Student: The target is a DUF4878 domain-containing protein from a Spirochaetales bacterium.

Target sequence: MEDVNVKITQEEYKKTFQEVERVIEELNSIIKAGDYNRWEQYLTPMFIASVMDPENLKKINEQPLLKRNRIEIKTLHDYFMYVVVPSRASVRLDDLIFTDQNKVKAFMFVRQDPVLIYQLEKIGETWKISVW

Starting minibinder: MSMVEQAKEFFREKAKEAGGYGQIEEIMFEVKVFLARRGAANLFMEAKKEILEDVAEEMGDPNLAEELDERILKFLLKELGFLQNQ

This is the structural model for those sequences.
Amino acid sequence: MEDVNVKITQEEYKKTFQEVERVIEELNSIIKAGDYNRWEQYLTPMFIASVMDPENLKKINEQPLLKRNRIEIKTLHDYFMYVVVPSRASVRLDDLIFTDQNKVKAFMFVRQDPVLIYQLEKIGETWKISVW
Amino acid sequence: MSMVEQAKEFFREKAKEAGGYGQIEEIMFEVKVFLARRGAANLFMEAKKEILEDVAEEMGDPNLAEELDERILKFLLKELGFLQNQ
Repeated sequence: MEDVNVKITQEEYKKTFQEVERVIEELNSIIKAGDYNRWEQYLTPMFIASVMDPENLKKINEQPLLKRNRIEIKTLHDYFMYVVVPSRASVRLDDLIFTDQNKVKAFMFVRQDPVLIYQLEKIGETWKISVW
Repeated sequence: MSMVEQAKEFFREKAKEAGGYGQIEEIMFEVKVFLARRGAANLFMEAKKEILEDVAEEMGDPNLAEELDERILKFLLKELGFLQNQ
């Protein structure tokens, strides 16, 4: 094993994988239902602040897919409706990369390419959507 | 007509305008927007499934629906991963 910045045992990996997989399955159900209020409960304050940061909103709204469809993200609810629901309603956990004991990047392999699906931070006993 | 059937009709019109299914990833996002603007975002997965089944049947390829679904998912995950893919 090459050196990693965070040392994780196989047991820790397996335990975290199961915990995160359960959260992702719940998020899939919430997102498929279009349930904004339940989805919001899975966000860290850091994630909310990042989405609503004016510079980040500017970058989001400059994305060609949104511009072509005349979508402007102004609220967290807009972000849920036009970014989260189209892209994250049916994702699968295939791998985790630990940034910290309590911070993971979750990946799905699609056509053999790893695609980042979530950044998650453990808050108490639950994993929540975050950014760092 | 049901909202799912409206979404399928919308898809067919967009595919016709595009000259086929070469832009299916972008068109499927337009289907999602169509549903969201009508308060029916929760119907996207059902509409997508039926649309892709119809395309696979038209093309005579029973594996095509899954292949297209993966292409669309990969496209949307990457294009709509702003804060997660920085």

Tutor: Every structure and binding outcome here comes from prediction, not measurement.

Student: The first step makes L80V and N85L in the binder. Leu80 rests against the target's Leu65, Val83, Pro86 and Ser87, while Asn85 grazes Leu116. What happens?

Tutor: Computed binding goes down sharply. Val80 keeps only target Val83, and Leu85 finds no lasting partner. Valine is probably too short to fill this site, though both replacements may contribute.

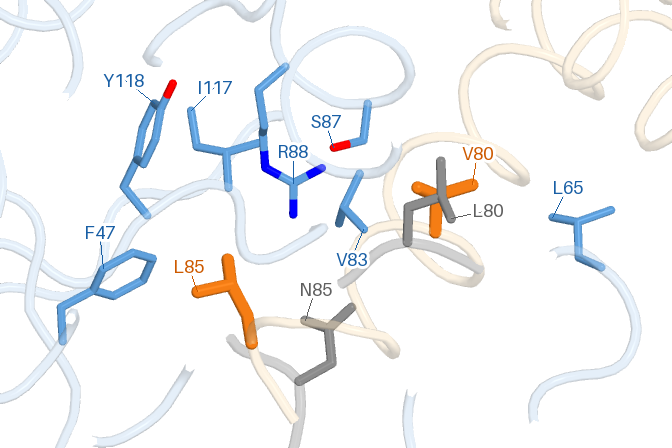
L80V and N85L near target Leu65 and Val83, with old side chains gray, new ones orange and target residues blue. These views use one predicted model apiece and draw its polar contacts as dashes; the text follows the consensus of the predictions, so the two can differ.

Student: What about F29H with Q84D? Phe29 touches target Leu65, Leu66, Asn69, Ile71 and Pro86. Gln84 meets target Leu116 and Tyr118 and hydrogen-bonds to the Gln119 backbone.

Tutor: The pair badly underperforms in silico. His29 keeps target Leu65 and hydrogen-bonds to Asn69, while Asp84 retains only Leu116. Both likely cover too little nonpolar surface.

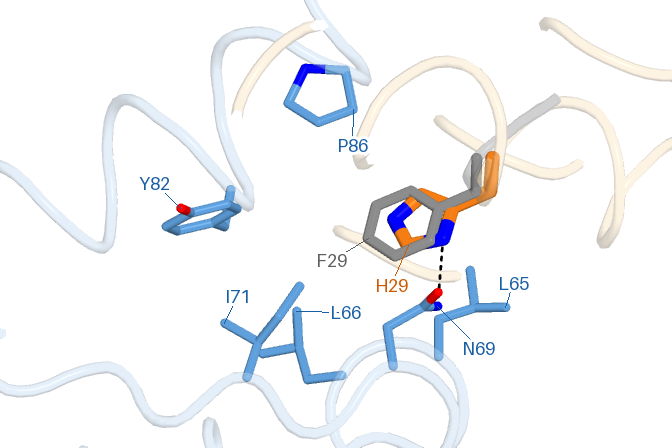
F29H among target Leu65, Leu66, Asn69 and Ile71.

Student: Next come E26S and L77G. Glu26 brushes target Leu65 and Arg68; Leu77, in helix 4, sits against target Arg88, Val91, Val115 and Ile117.

Tutor: This is computed to be strongly unfavorable. Ser26 stays peripheral. Gly77 makes a backbone hydrogen bond to target Arg88, but loses leucine's packing and may loosen the helix.

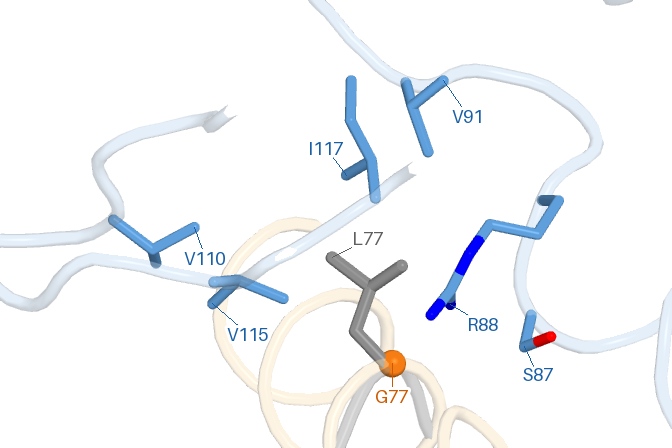
L77G beside target Arg88, Val91, Val115 and Ile117.

Student: And E26V with L77K, at those same sites?

Tutor: Computed binding again goes far down. Val26 hardly engages. Lys77 keeps much of the packing and bonds to the target's Leu116 backbone, but its positive charge lies near Arg88, which probably repels it.

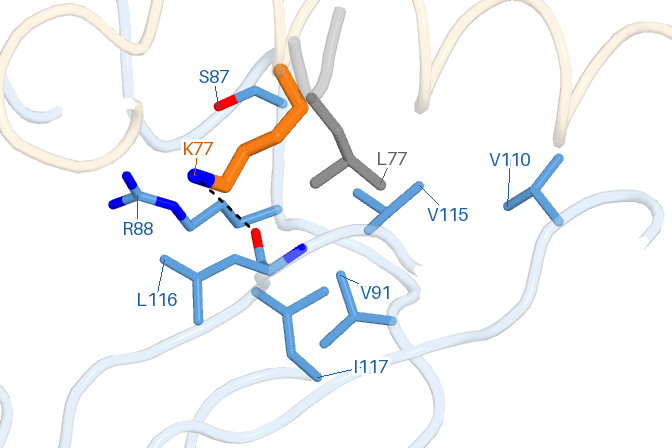
L77K near target Arg88, Leu116 and Ile117.

Student: Suppose L77Q comes with R71Y and K74F. Arg71 touches target Arg111, and Lys74 meets target Val110 and forms a salt bridge with Asp113.

Tutor: That underperforms in silico by a wide margin. Tyr71 scarcely reaches target Arg111, Phe74 touches Val110 and Val115 without the bridge, and Gln77 contacts Ser87 and Val115. Losing both charge pairing and nonpolar packing may explain it.

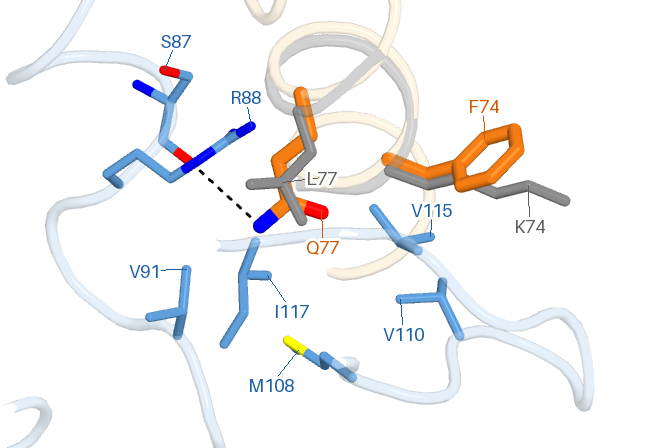
L77Q and K74F near target Ser87, Val110 and Val115.

Student: How do E26L and L76R fare? Glu26 is on the fringe, and Leu76 lies against target Ser87.

Tutor: Computed binding goes down steeply. No reliable bound arrangement emerges, so there are no contacts to explain why.

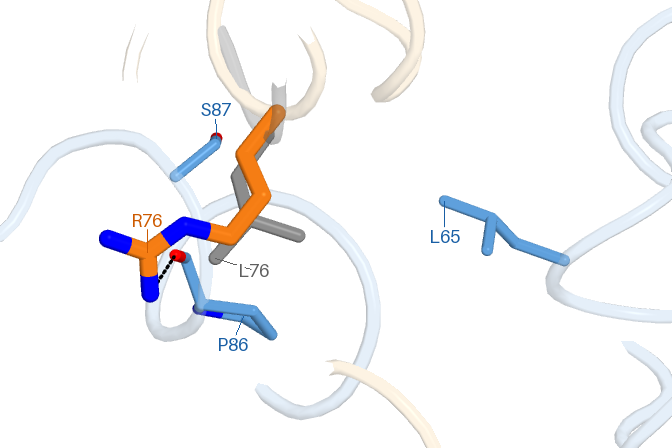
L76R with target Leu65, Pro86 and Ser87.

Student: Then A41L and E79D? Ala41 skims target Val85, and Glu79 hydrogen-bonds to target Gln63 through side chain and backbone.

Tutor: They are computed to be very unfavorable. Leu41 now presses on target Val85, but the shorter Asp79 loses its bonds, and binder helix 2 lets go of target Asn69. Those losses plausibly outweigh the gain.

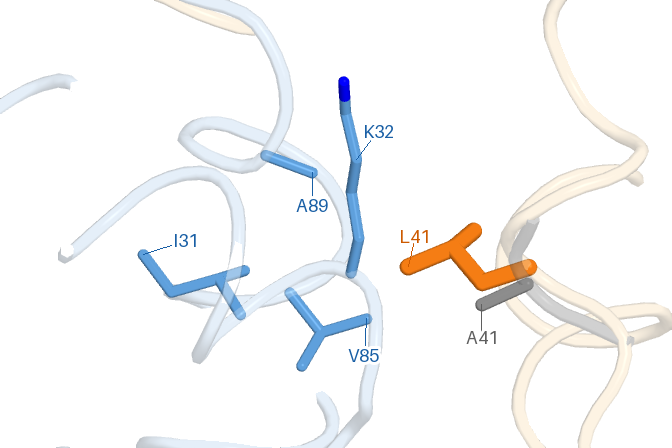
A41L near target Val85, with the old binder laid onto the new pose.

Student: What if Glu79 and the peripheral Glu26 change through E79R and E26Q?

Tutor: Computed binding goes down, leaving the starting design as the baseline. Gln26 only grazes target Arg68, and Arg79 makes no bond to Gln63. Both replacements at 79 lose that link, suggesting it matters.

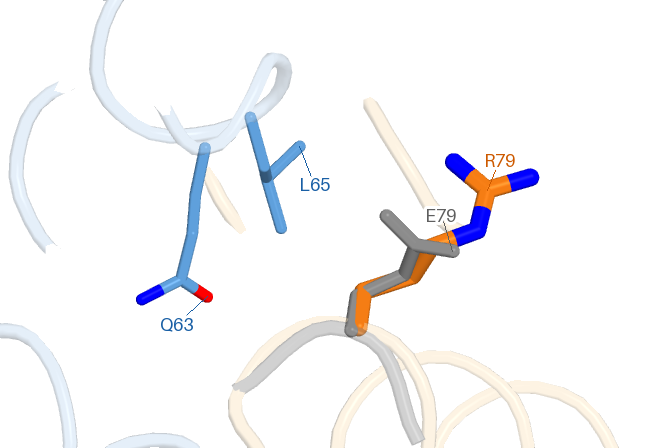
E79R beside target Gln63 and Leu65.

Student: The next step combines M45E, L77S and Q84F. Met45 touches target Lys32 and Ala89, Leu77 covers the target's Val115 patch, and Gln84 lies by its Leu116 and Tyr118.

Tutor: This outperforms in silico and becomes the baseline. Glu45 keeps its neighbors and adds a hydrogen bond to target Ser90. Ser77 bonds to target Ser87 and Arg88, while Phe84 nestles against target Phe47, Tyr79, Val84, Arg88 and Tyr118. Aromatic packing and new hydrogen bonds may offset losing leucine, but no replacement is isolated.

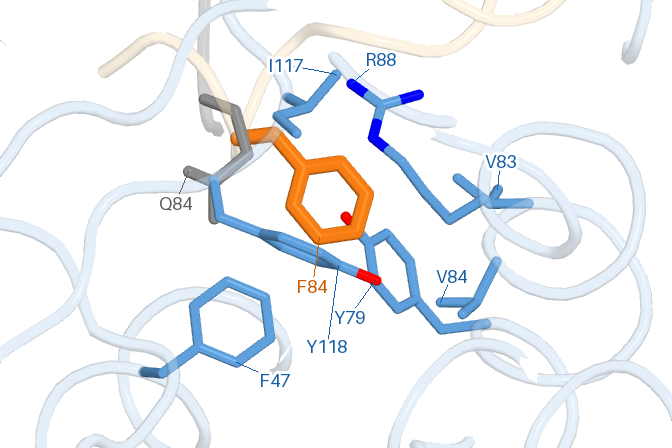
Q84F among target Phe47, Tyr79, Arg88 and Tyr118.

Student: What of K32A and M59E? The binder's Lys32 leans on target Val85 and Pro86; its Met59 has no stable target contact.

Tutor: Computed binding goes up, and both join the baseline. Ala32 keeps target Pro86, and Glu59 stays off the interface. Binder Val33 and Arg37 gain target Tyr82, and binder Phe44 gains Pro86. A smaller residue at 32 may let helix 2 settle closer, though Glu59 could contribute.

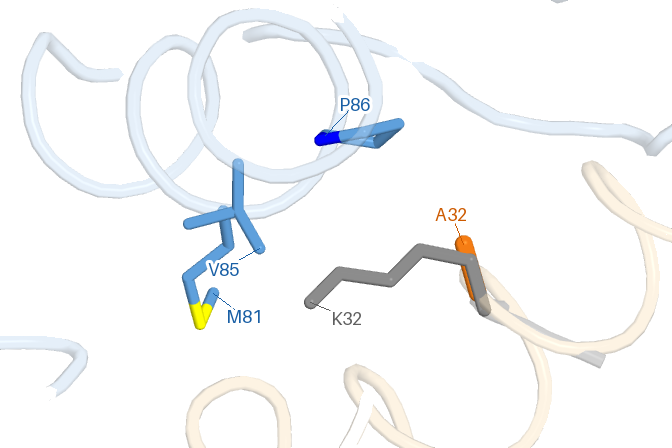
K32A near target Met81, Val85 and Pro86.

Student: Now F84Q and Q86N? Phe84 occupies the target's aromatic cluster, and the binder's Gln86 backbone bonds to target Gln119.

Tutor: Computed binding barely moves, so the baseline stays. Gln84 touches only target Leu116, and Asn86 has no steady partner. Binder Leu83 picks up target Phe47 and Val131, perhaps compensating for the ring.

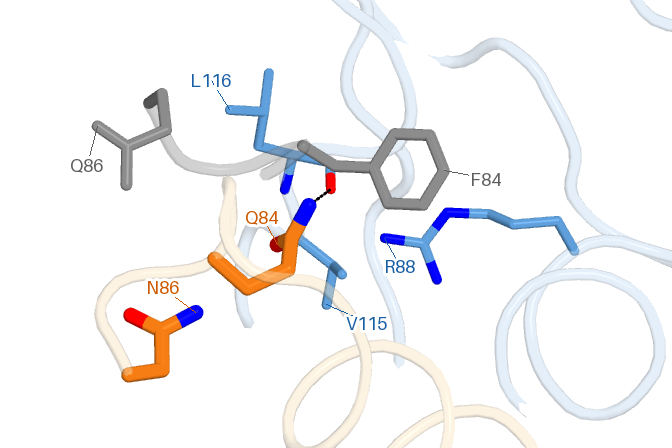
F84Q and Q86N near target Leu116, with the old binder laid onto the new pose.

Student: And E45M, R71M and S77L? Glu45 bonds to target Ser90, Arg71 touches target Arg111, and Ser77 bonds to target Arg88.

Tutor: They roughly tie the baseline in silico and are not kept. Met45 loses the bond, Met71 still meets target Arg111, and Leu77 regains its nonpolar patch. Either leucine or serine seems workable in this setting.

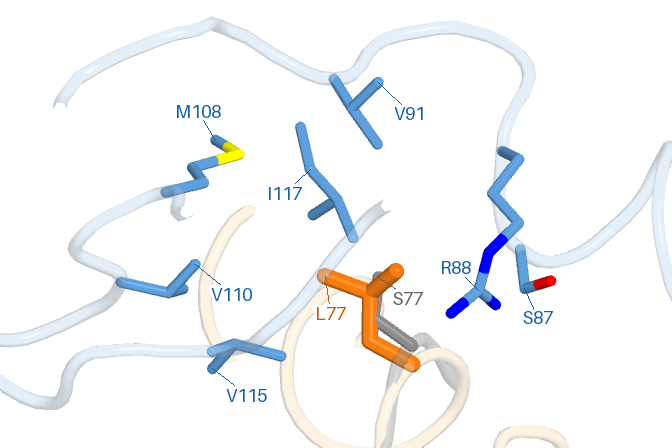
S77L beside target Arg88, Val91, Val115 and Ile117.

Student: Consider L76F, K78Y and L80V. Leu76 touches target Pro86 and Ser87, Lys78 target Val115, and Leu80 target Leu65, Leu66, Val83 and Ser87.

Tutor: The combination is computed to be unfavorable. Phe76 holds the same partners, but Tyr78 disengages and Val80 loses target Ser87. Valine again looks too short, although it never appears alone.

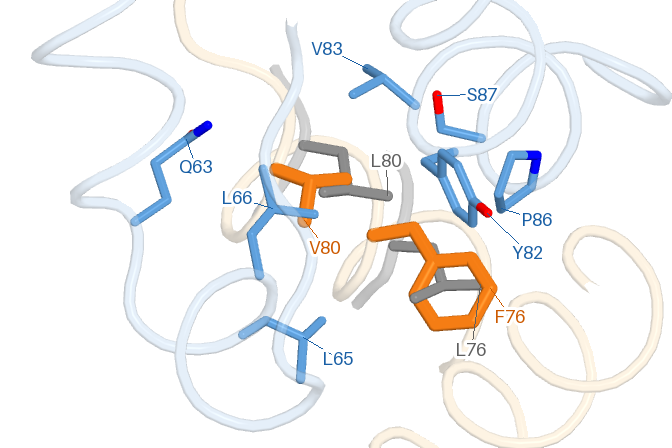
L80V and L76F near target Leu65, Val83, Pro86 and Ser87.

Student: What about V33L and A36I in helix 2? Both old residues touch target Tyr82, and Val33 also meets Asn69 and Ile71.

Tutor: Computed binding stays about level, and the baseline stands. Leu33 keeps its partners and Ile36 adds target Met81, but binder Arg37 loses target Arg70 and Tyr82. Extra bulk apparently just trades contacts.

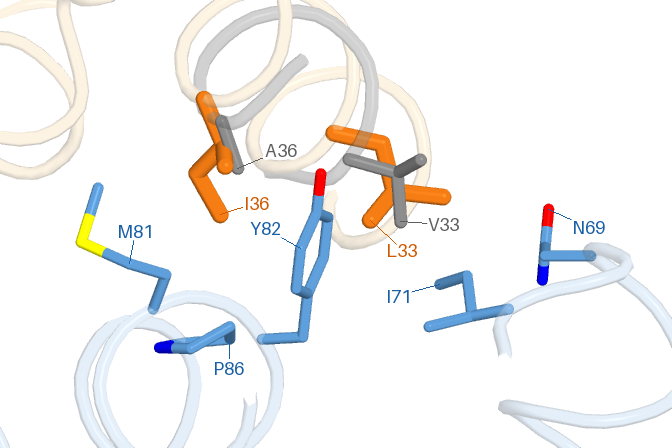
V33L and A36I near target Asn69, Ile71, Met81 and Tyr82.

Student: How about L73Q, L76F and F84Y? Leu73 rests on target Met108, Leu76 on Pro86 and Ser87, and Phe84 in the aromatic cluster.

Tutor: The step is computed to be about neutral and is not carried forward. Gln73 keeps target Met108, and Phe76 adds Leu65. Tyr84 shifts toward target Leu116 and Val131, bonding to the Gln119 and Ser130 backbones, which may balance leaving Phe47 and Tyr79.

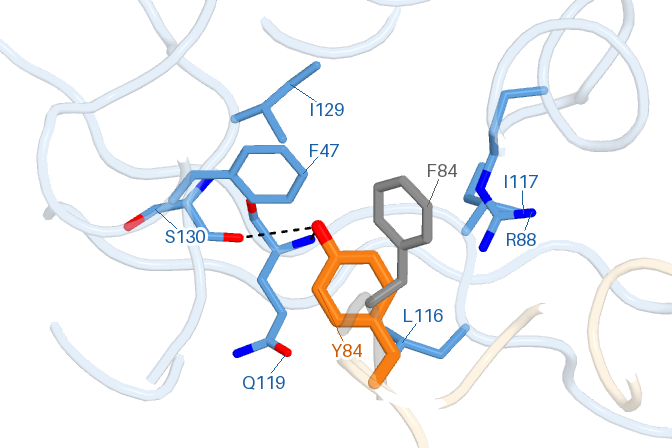
F84Y near target Phe47, Leu116, Gln119 and Ser130.

Student: And E70D with L73G? Glu70 forms a salt bridge with target Arg92 and touches Val110 and Arg111, while Leu73 meets target Met108.

Tutor: Little changes in silico, so the baseline holds. Asp70 keeps only target Val110, and Gly73 loses contact. These sites may matter little, or binder Phe84's new contacts with target Leu116 and Ile117 may compensate.

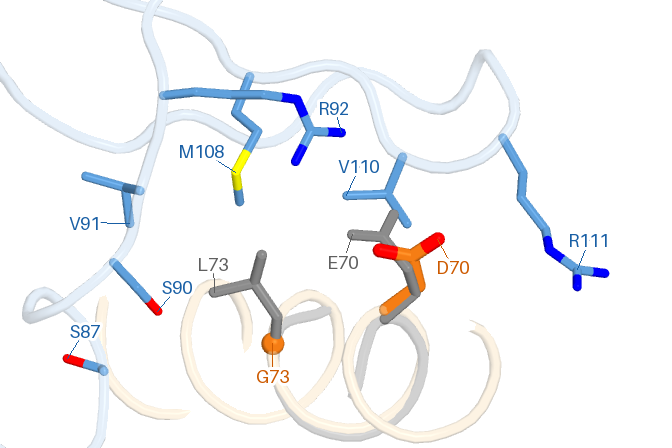
E70D and L73G near target Arg92, Met108 and Val110.

Student: Which design comes out best overall?

Tutor: The one carrying K32A, M45E, M59E, L77S and Q84F, which far outperforms the start in silico.

Its sequence: MSMVEQAKEFFREKAKEAGGYGQIEEIMFEVAVFLARRGAANLFEEAKKEILEDVAEEEGDPNLAEELDERILKFLSKELGFLFNQ

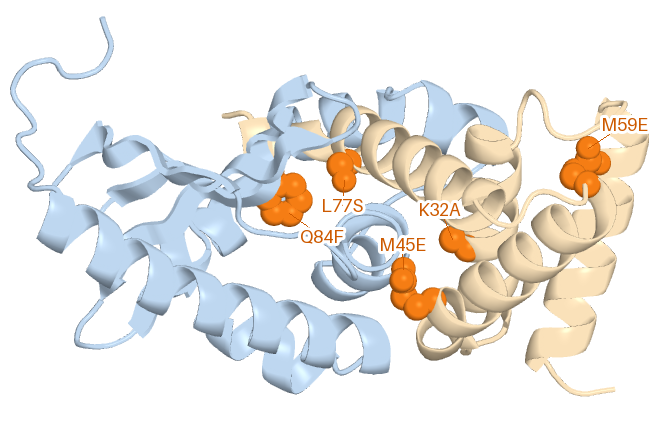
The final complex, with the target pale blue, the binder pale orange and side chains that differ from the start as orange spheres.

Student: So what does this target want from a binder?

Tutor: Since replacements come in groups, each preference is an inference. The predictions favor large nonpolar side chains, Phe29 and Leu80, against the surface around target Leu65, with helices 2 and 4 carrying most of the interface. They also favor keeping Glu79 near target Gln63, and a small Ala32, paired with Glu59, that seems to bring helix 2 against target Tyr82.

Binder Glu45, Ser77 and Phe84 are favored together, offering hydrogen bonds and aromatic packing, yet none appears indispensable. Binder positions 33, 36, 70 and 73 tolerate the changes tried. At 77, leucine works in the predictions, as does serine alongside Glu45, whereas designs with glycine, lysine or glutamine fare poorly. The predictions also argue against combinations that put histidine at 29, arginine at 76, aspartate or arginine at 79, valine at 80 or aspartate at 84.